User: A glutamate on a helix of the target, Gp01, is held by both chains of this antibody Fv. These are the sequences.

Target: MLRSTMKEGQTMTQSGIDWREVLFDLRRLDLMPKDVARELRGVISEAAVRAYTEEVREPSHVRGELILDLWCEKTGKRREDAPRRPLLLRSNPLARVVRA

Starting design: VH: DVQLQESGPSLVKPSQTLSLTCSVTGDSISSGYWSWIRKFPGNRLEYMGYVKSYGLTGYNPSLKSRISITRDTSKNQYYLDLNSVTTEDTATYYCANNAFGYWGQGTLVTVSA VL: DIVLTQSPATLSVTPGNSVSLSCRASQSVSTVFHWYQQKSHESPRLLIKAASIRESGIPSRFSGSGSGTDFTLSINSVETEDFGMYFCQQNKSSPRTFGGGTKLEIK

The two are predicted to dock like this:
């Protein structure tokens, strides 16, 4: 495993990246899962992109970094402005999964 | 602030390899897209390709058999190699971080016998 | 490849007047579309990203509009420093392509 990087600010006060919303930003630019897979040169398959969009699973660190690079390149937004999930400090963790 | 600076020879002979370096300060090249773009005489711009996170690359198909873009993250530099040049490769070469809109100053490379 | 056609090729204007530059794409690029300015002996400078978002530090007299295939860069009350080349660029499909440019010159 290459150096695992926690996106800066992965602390008790920050939530992780909202991968569904990241991929929806791309979809709003008419970059459907097949287009995202093509832009990532097959490193991430179309099926994997759909799975991340449907929140079936999250991308690995490497795949996440590649998706964020693409998101920044296509949207023009800065990496630090990537969508993040709400922090679930006192909620039932299982309820978070249901709301996807 | 992010600054990019191209360096390399200004004159290259036909059939040789054009090799350029982009030195980056103010940001790490470890993530994001780091690109080469060239401007021909007559003001035509051509996107050549990029290197990004984990050293992954993407090249303009018109150059795919001749182009190589590499990086050295310890020096915060990335490189262009363009093989088998002809006089049609005479252009001003720019390095750029297109995600953030920063460009180097450009370097004119003339391909001539 | 997506062809970007800029018009007019040359636009002569008296400082103080307003102008519009056109760029048409051969197929939809959504809003993954940018405008650059390049003055003589300088590097290109990003003006407008994502069709309509002005880059930090760009004067408010510059604005962009459009989506899909038809895009416009507007410059209200042109200043002498605005003369030079303007290029459009799409980043929706590989390879990324540029328009042929519009030269803005003093009338």

What surrounds that glutamate?

Expert: It is E73, which packs against VH Y33, forms a salt bridge with VL R96 and hydrogen-bonds to VL N91. Nearby, CDR-H2 covers V62 and L66, while VL reaches L29 and K74. Numbering is sequential along each chain, and residues without VH or VL belong to the target. All structures and binding outcomes here are computed, not measured.

User: What does VH Y33R + VL N91W do?

Expert: It scores level with the start, which remains the running best. The arginine forms a salt bridge with E73 but gives up the tyrosine's packing on D69 and L70. The tryptophan loses its predecessor's hydrogen bonds to E73, while VL S30 gains bonds to L29 and D30. Gains and losses may cancel.

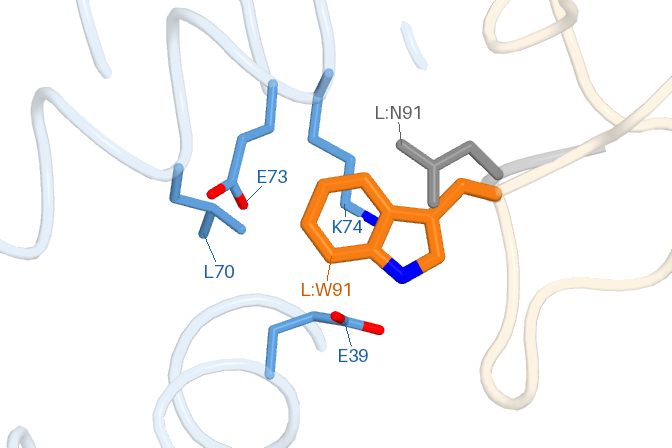
VL N91W near E73 and K74, with the old side chain gray, the new one orange and target residues blue. Throughout, dashed lines are the polar contacts of just the one model drawn; the text follows the consensus of the predictions, so the two can differ.

User: And VH Y54F + VH G58A + VL K92P + VL S94F?

Expert: This design scores far below the start, with no reliable placement on the target. Previously, VH Y54 lay against V62, E65 and L66, and VL K92 made a backbone hydrogen bond to K74. Proline could distort that loop, but no single mutation can be blamed.

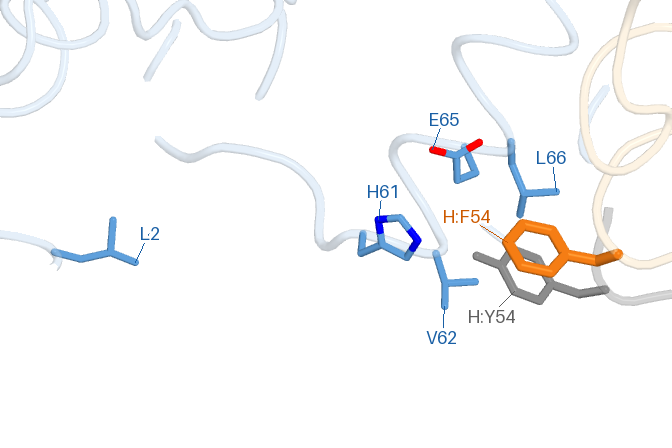
VH Y54F with V62, E65 and L66.

User: What about VH K52Y alone?

Expert: It scores above the start and becomes the running best. The lysine only grazes E39, L40, L66 and D69, whereas the tyrosine packs against the last three. An aromatic ring probably suits the two leucines better than a charged amine does.

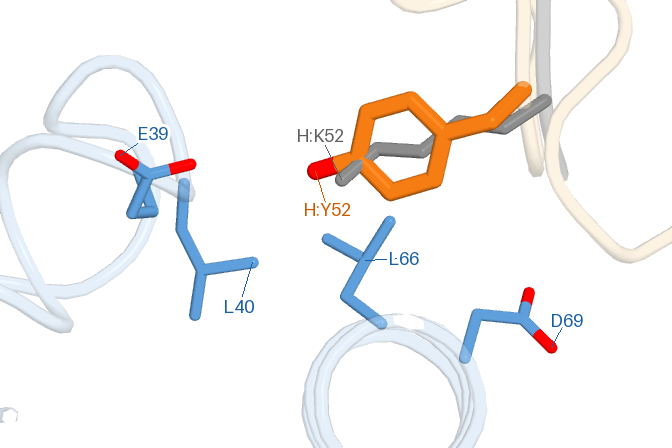
VH K52Y among E39, L40, L66 and D69.

User: How does VH Y54N fare?

Expert: It lands far below the running best. The tyrosine covers V62 and L66, but the smaller, polar asparagine reaches only V62, and VL N91 also loses a hydrogen bond to E73. This hydrophobic patch seems to need a broad side chain.

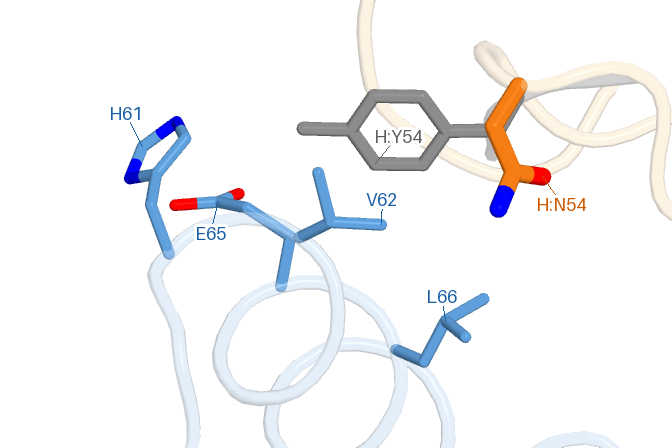
VH Y54N beside V62 and L66.

User: Next is VH G32F + VH Y52M + VH Y59P + VL S30T.

Expert: The combination scores above the running best and replaces it. VH F32 packs on C72 and R79 and makes a backbone hydrogen bond to D69. VH M52 keeps L66 and D69, while VH L56 shifts from L66 to L40 and R41. VL T30 adds a hydrogen bond to the L29 backbone, and VH P59 merely brushes R41. This design cannot apportion the credit.

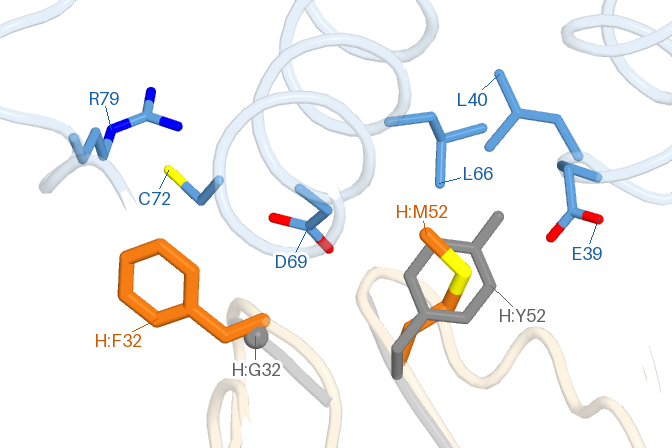
VH Y52M and VH G32F with L40, L66, D69, C72 and R79.

User: What happens with VH N98R?

Expert: The score is about level, so the running best stands. The asparagine in CDR-H3 has no lasting target contact, and the arginine only skims K77 and R78, unpromising partners for another positive charge. Hydrogen bonds gained by VL N91 and VL K92 bring no net benefit.

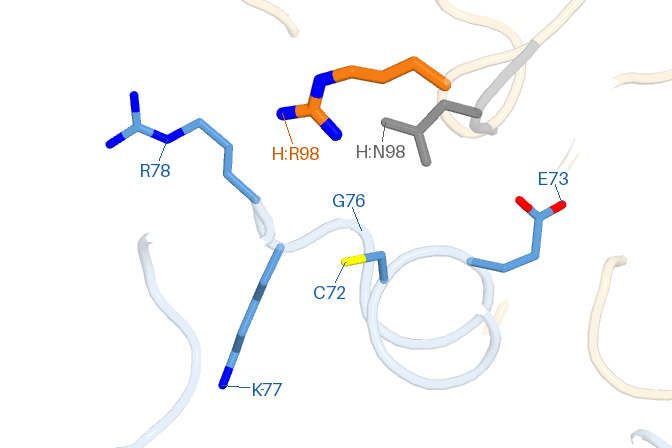
VH N98R near K77 and R78.

User: And VH F32G + VL N91S?

Expert: This pair scores above the running best and is carried forward. Glycine gives up the packing on C72 and R79 but keeps the backbone bond to D69. Serine drops a hydrogen bond to E73 and keeps the backbone bond to K74, which VL K92 now also binds. The contacts don't readily explain the gain, though the phenylalanine appears dispensable.

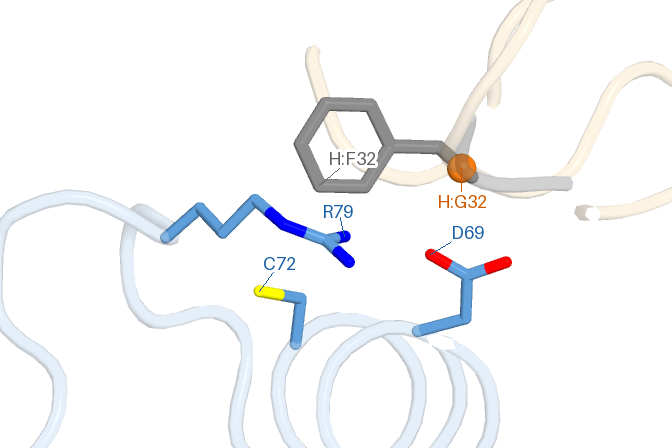
VH F32G with D69, C72 and R79.

User: What about VH Y33H + VH Y54S + VH L56I + VL R96H?

Expert: The result falls far below the running best. Both histidines make only glancing contact with E73, so the tyrosine's packing and the arginine's salt bridge are gone. VH S54 leaves V62 and E65, VH I56 loses L40, and VH T57 loses its backbone bond to R41. Any of these losses could contribute.

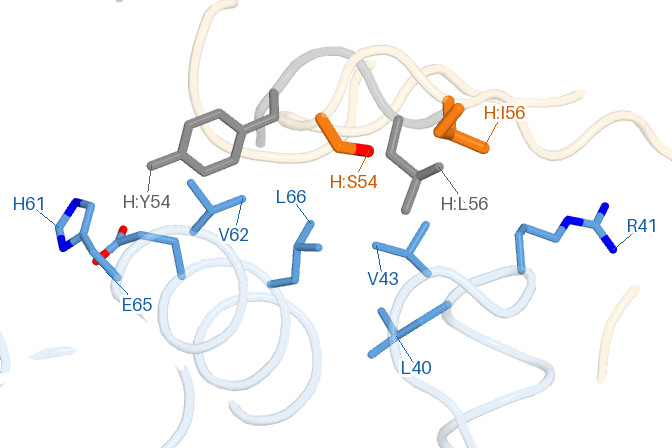
VH L56I and VH Y54S with L40, R41, V43, V62, E65 and L66.

User: How does VH L56R do?

Expert: It scores below the running best. Leucine nestles against L40, R41 and V43. Arginine keeps V43, reaches L66 and hydrogen-bonds to the R41 backbone, but abandons L40. The new bond apparently cannot replace that hydrophobic fit.

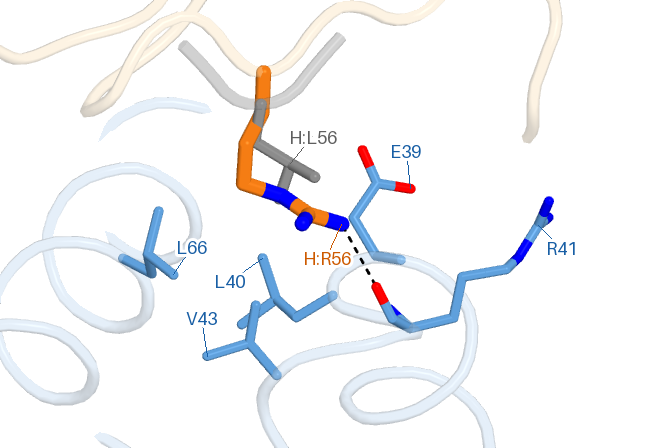
VH L56R among L40, R41, V43 and L66.

User: And the reversion VL T30S?

Expert: It roughly ties with the running best, so threonine stays. Serine still packs on L29 without the hydrogen bond to its backbone, while VL S94 gains a backbone bond to E39. Either small hydroxyl side chain seems adequate.

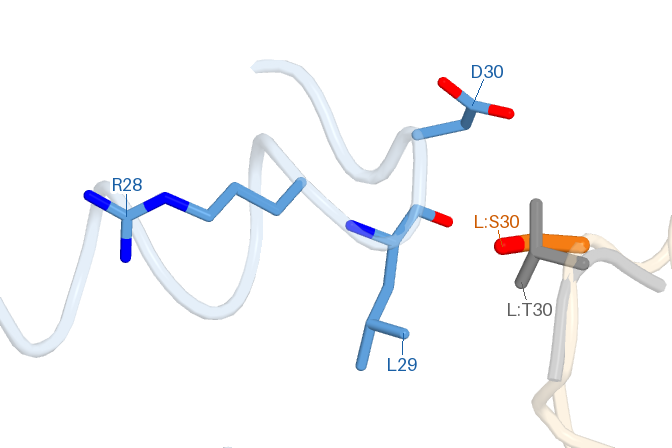
VL T30S beside L29 and D30.

User: What does VH L56Y + VH G58Y give?

Expert: A score below the running best. VH Y58 packs on E39 and R41, where glycine has almost no contact, but VH Y56 trades L40 and R41 for L66. Losing L40 echoes the arginine design, though the two mutations aren't separated here.

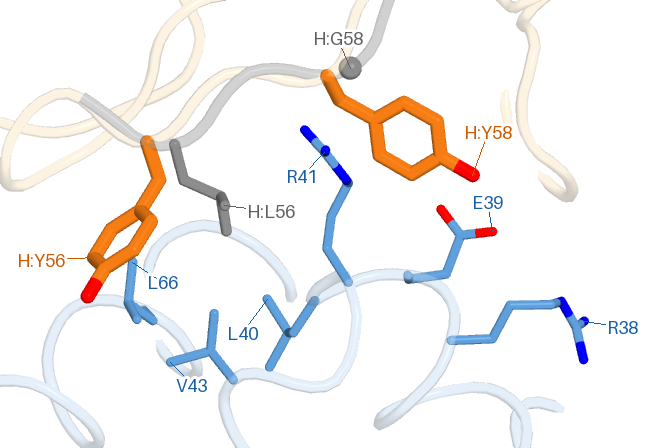
VH L56Y and VH G58Y with E39, L40, R41, V43 and L66.

User: Next is VH S53H + VH T57E + VL T30V + VL V32I.

Expert: Together they score below the running best. VH H53 keeps the hydrogen bonds to D69 and adds packing, and VL I32 keeps the valine's contacts with L29 and K74. However, VH E57 loses the backbone bond to R41, and VL V30, lacking a hydroxyl, loses the bond to L29. The extra packing may not offset those losses.

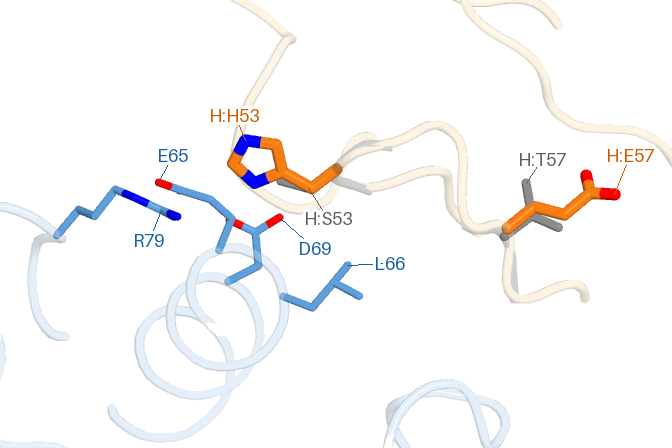
VH S53H and VH T57E, with E65, L66, D69 and R79 drawn.

User: What about VH P59A?

Expert: The score hardly moves, and proline is kept. It only brushes R41, and alanine makes no persistent contact, suggesting that this position contributes little directly.

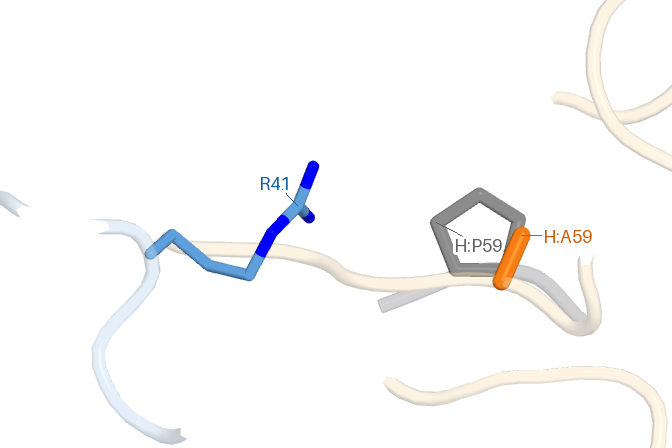
VH P59A near R41.

User: And VH Y50F?

Expert: It scores on a par with the running best and is not adopted. Removing the hydroxyl ends faint contacts with E39 and R41. The VH T57 bond to R41 also disappears, so that bond alone may matter little.

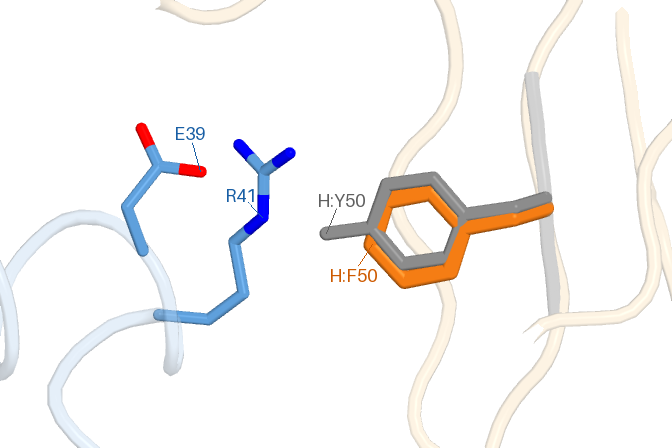
VH Y50F near E39 and R41.

User: How does VH M52S fare?

Expert: Far below the running best, and the prediction finds no dependable binding arrangement. Methionine spans L40, L66 and D69. Serine is probably too short and polar to fill that space, which tyrosine also occupies well.

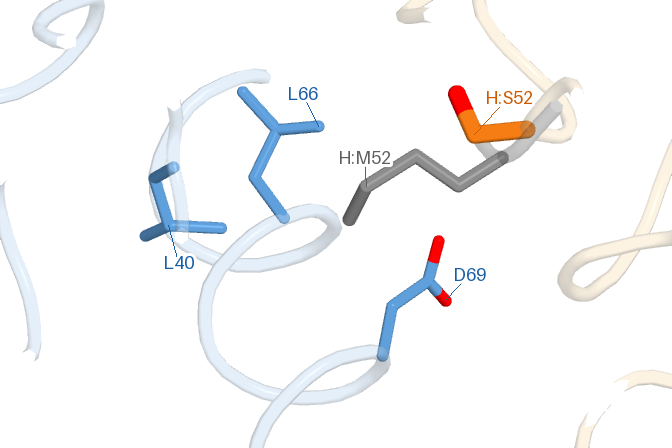
VH M52S laid onto the earlier design's pose, with L40, L66 and D69.

User: What happens with VH S31V?

Expert: It scores about even, leaving the running best in place. Valine packs on R79, which serine only grazes. As with phenylalanine at VH 32, covering R79 seems to offer little.

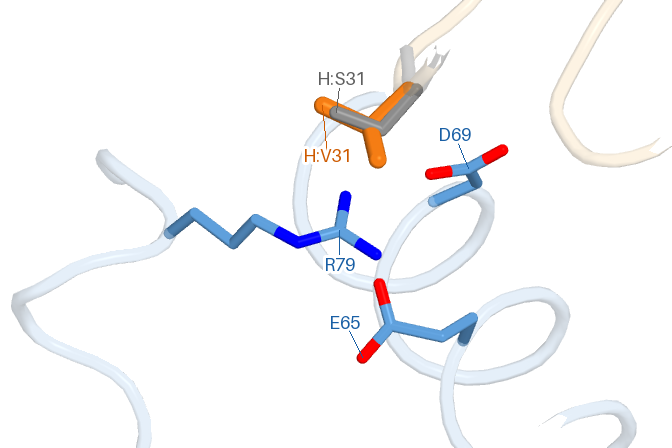
VH S31V near D69 and R79.

User: And VH L56W?

Expert: This design scores below the running best. Like arginine and tyrosine here, tryptophan packs on V43 and L66 and loses L40. The space beside L40 seems to fit leucine better than these larger side chains.

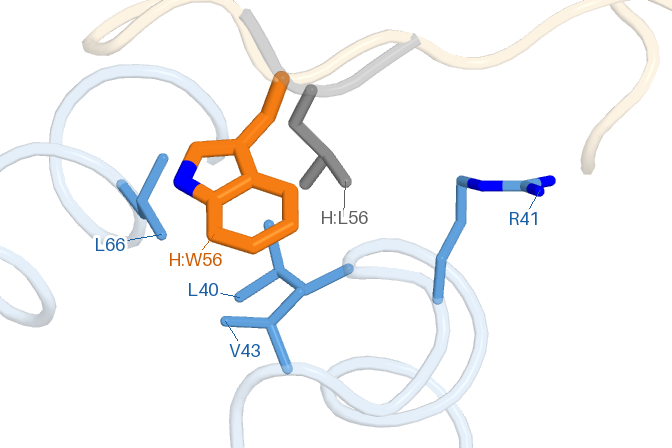
VH L56W among L40, R41, V43 and L66.

User: Which design is best overall, and what does this target want?

Expert: The best is the one produced by VH F32G + VL N91S. Its net mutations are VH K52M + VH Y59P + VL S30T + VL N91S, and it scores far above the start, with a confidently predicted interface.

Final design: VH: DVQLQESGPSLVKPSQTLSLTCSVTGDSISSGYWSWIRKFPGNRLEYMGYVMSYGLTGPNPSLKSRISITRDTSKNQYYLDLNSVTTEDTATYYCANNAFGYWGQGTLVTVSA VL: DIVLTQSPATLSVTPGNSVSLSCRASQSVTTVFHWYQQKSHESPRLLIKAASIRESGIPSRFSGSGSGTDFTLSINSVETEDFGMYFCQQSKSSPRTFGGGTKLEIK

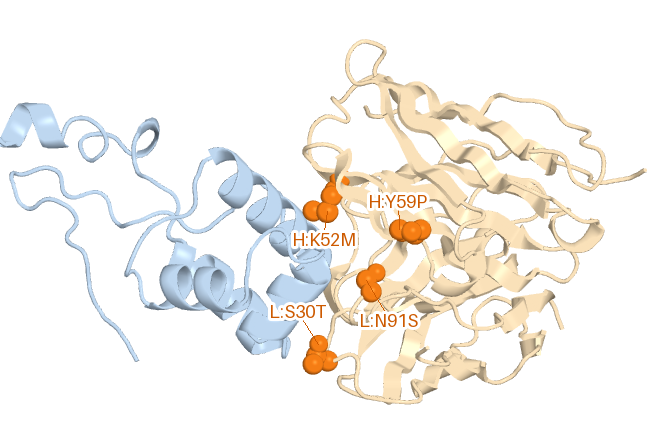
The final complex, with the target pale blue, the binder pale orange and side chains that differ from the start as orange spheres.

The predictions favor hydrophobic cover for L40, V43, V62 and L66, supplied by CDR-H2: a large uncharged side chain such as methionine or tyrosine at VH 52, tyrosine at VH 54, and leucine at VH 56.

Around E73, they favor keeping VH Y33 and the VL R96 salt bridge, although neither is tested alone. VH G32 and VH S53 hydrogen-bond to D69, the backbones of VL S91 and VL K92 hold K74, and serine or threonine at VL 30 serves beside L29. The mutations tried at VH 31, 50, 59 and 98 make little difference.

The changes to avoid, by these predictions, are small polar residues at VH 52 or VH 54, and bulky ones at VH 56 that give up L40.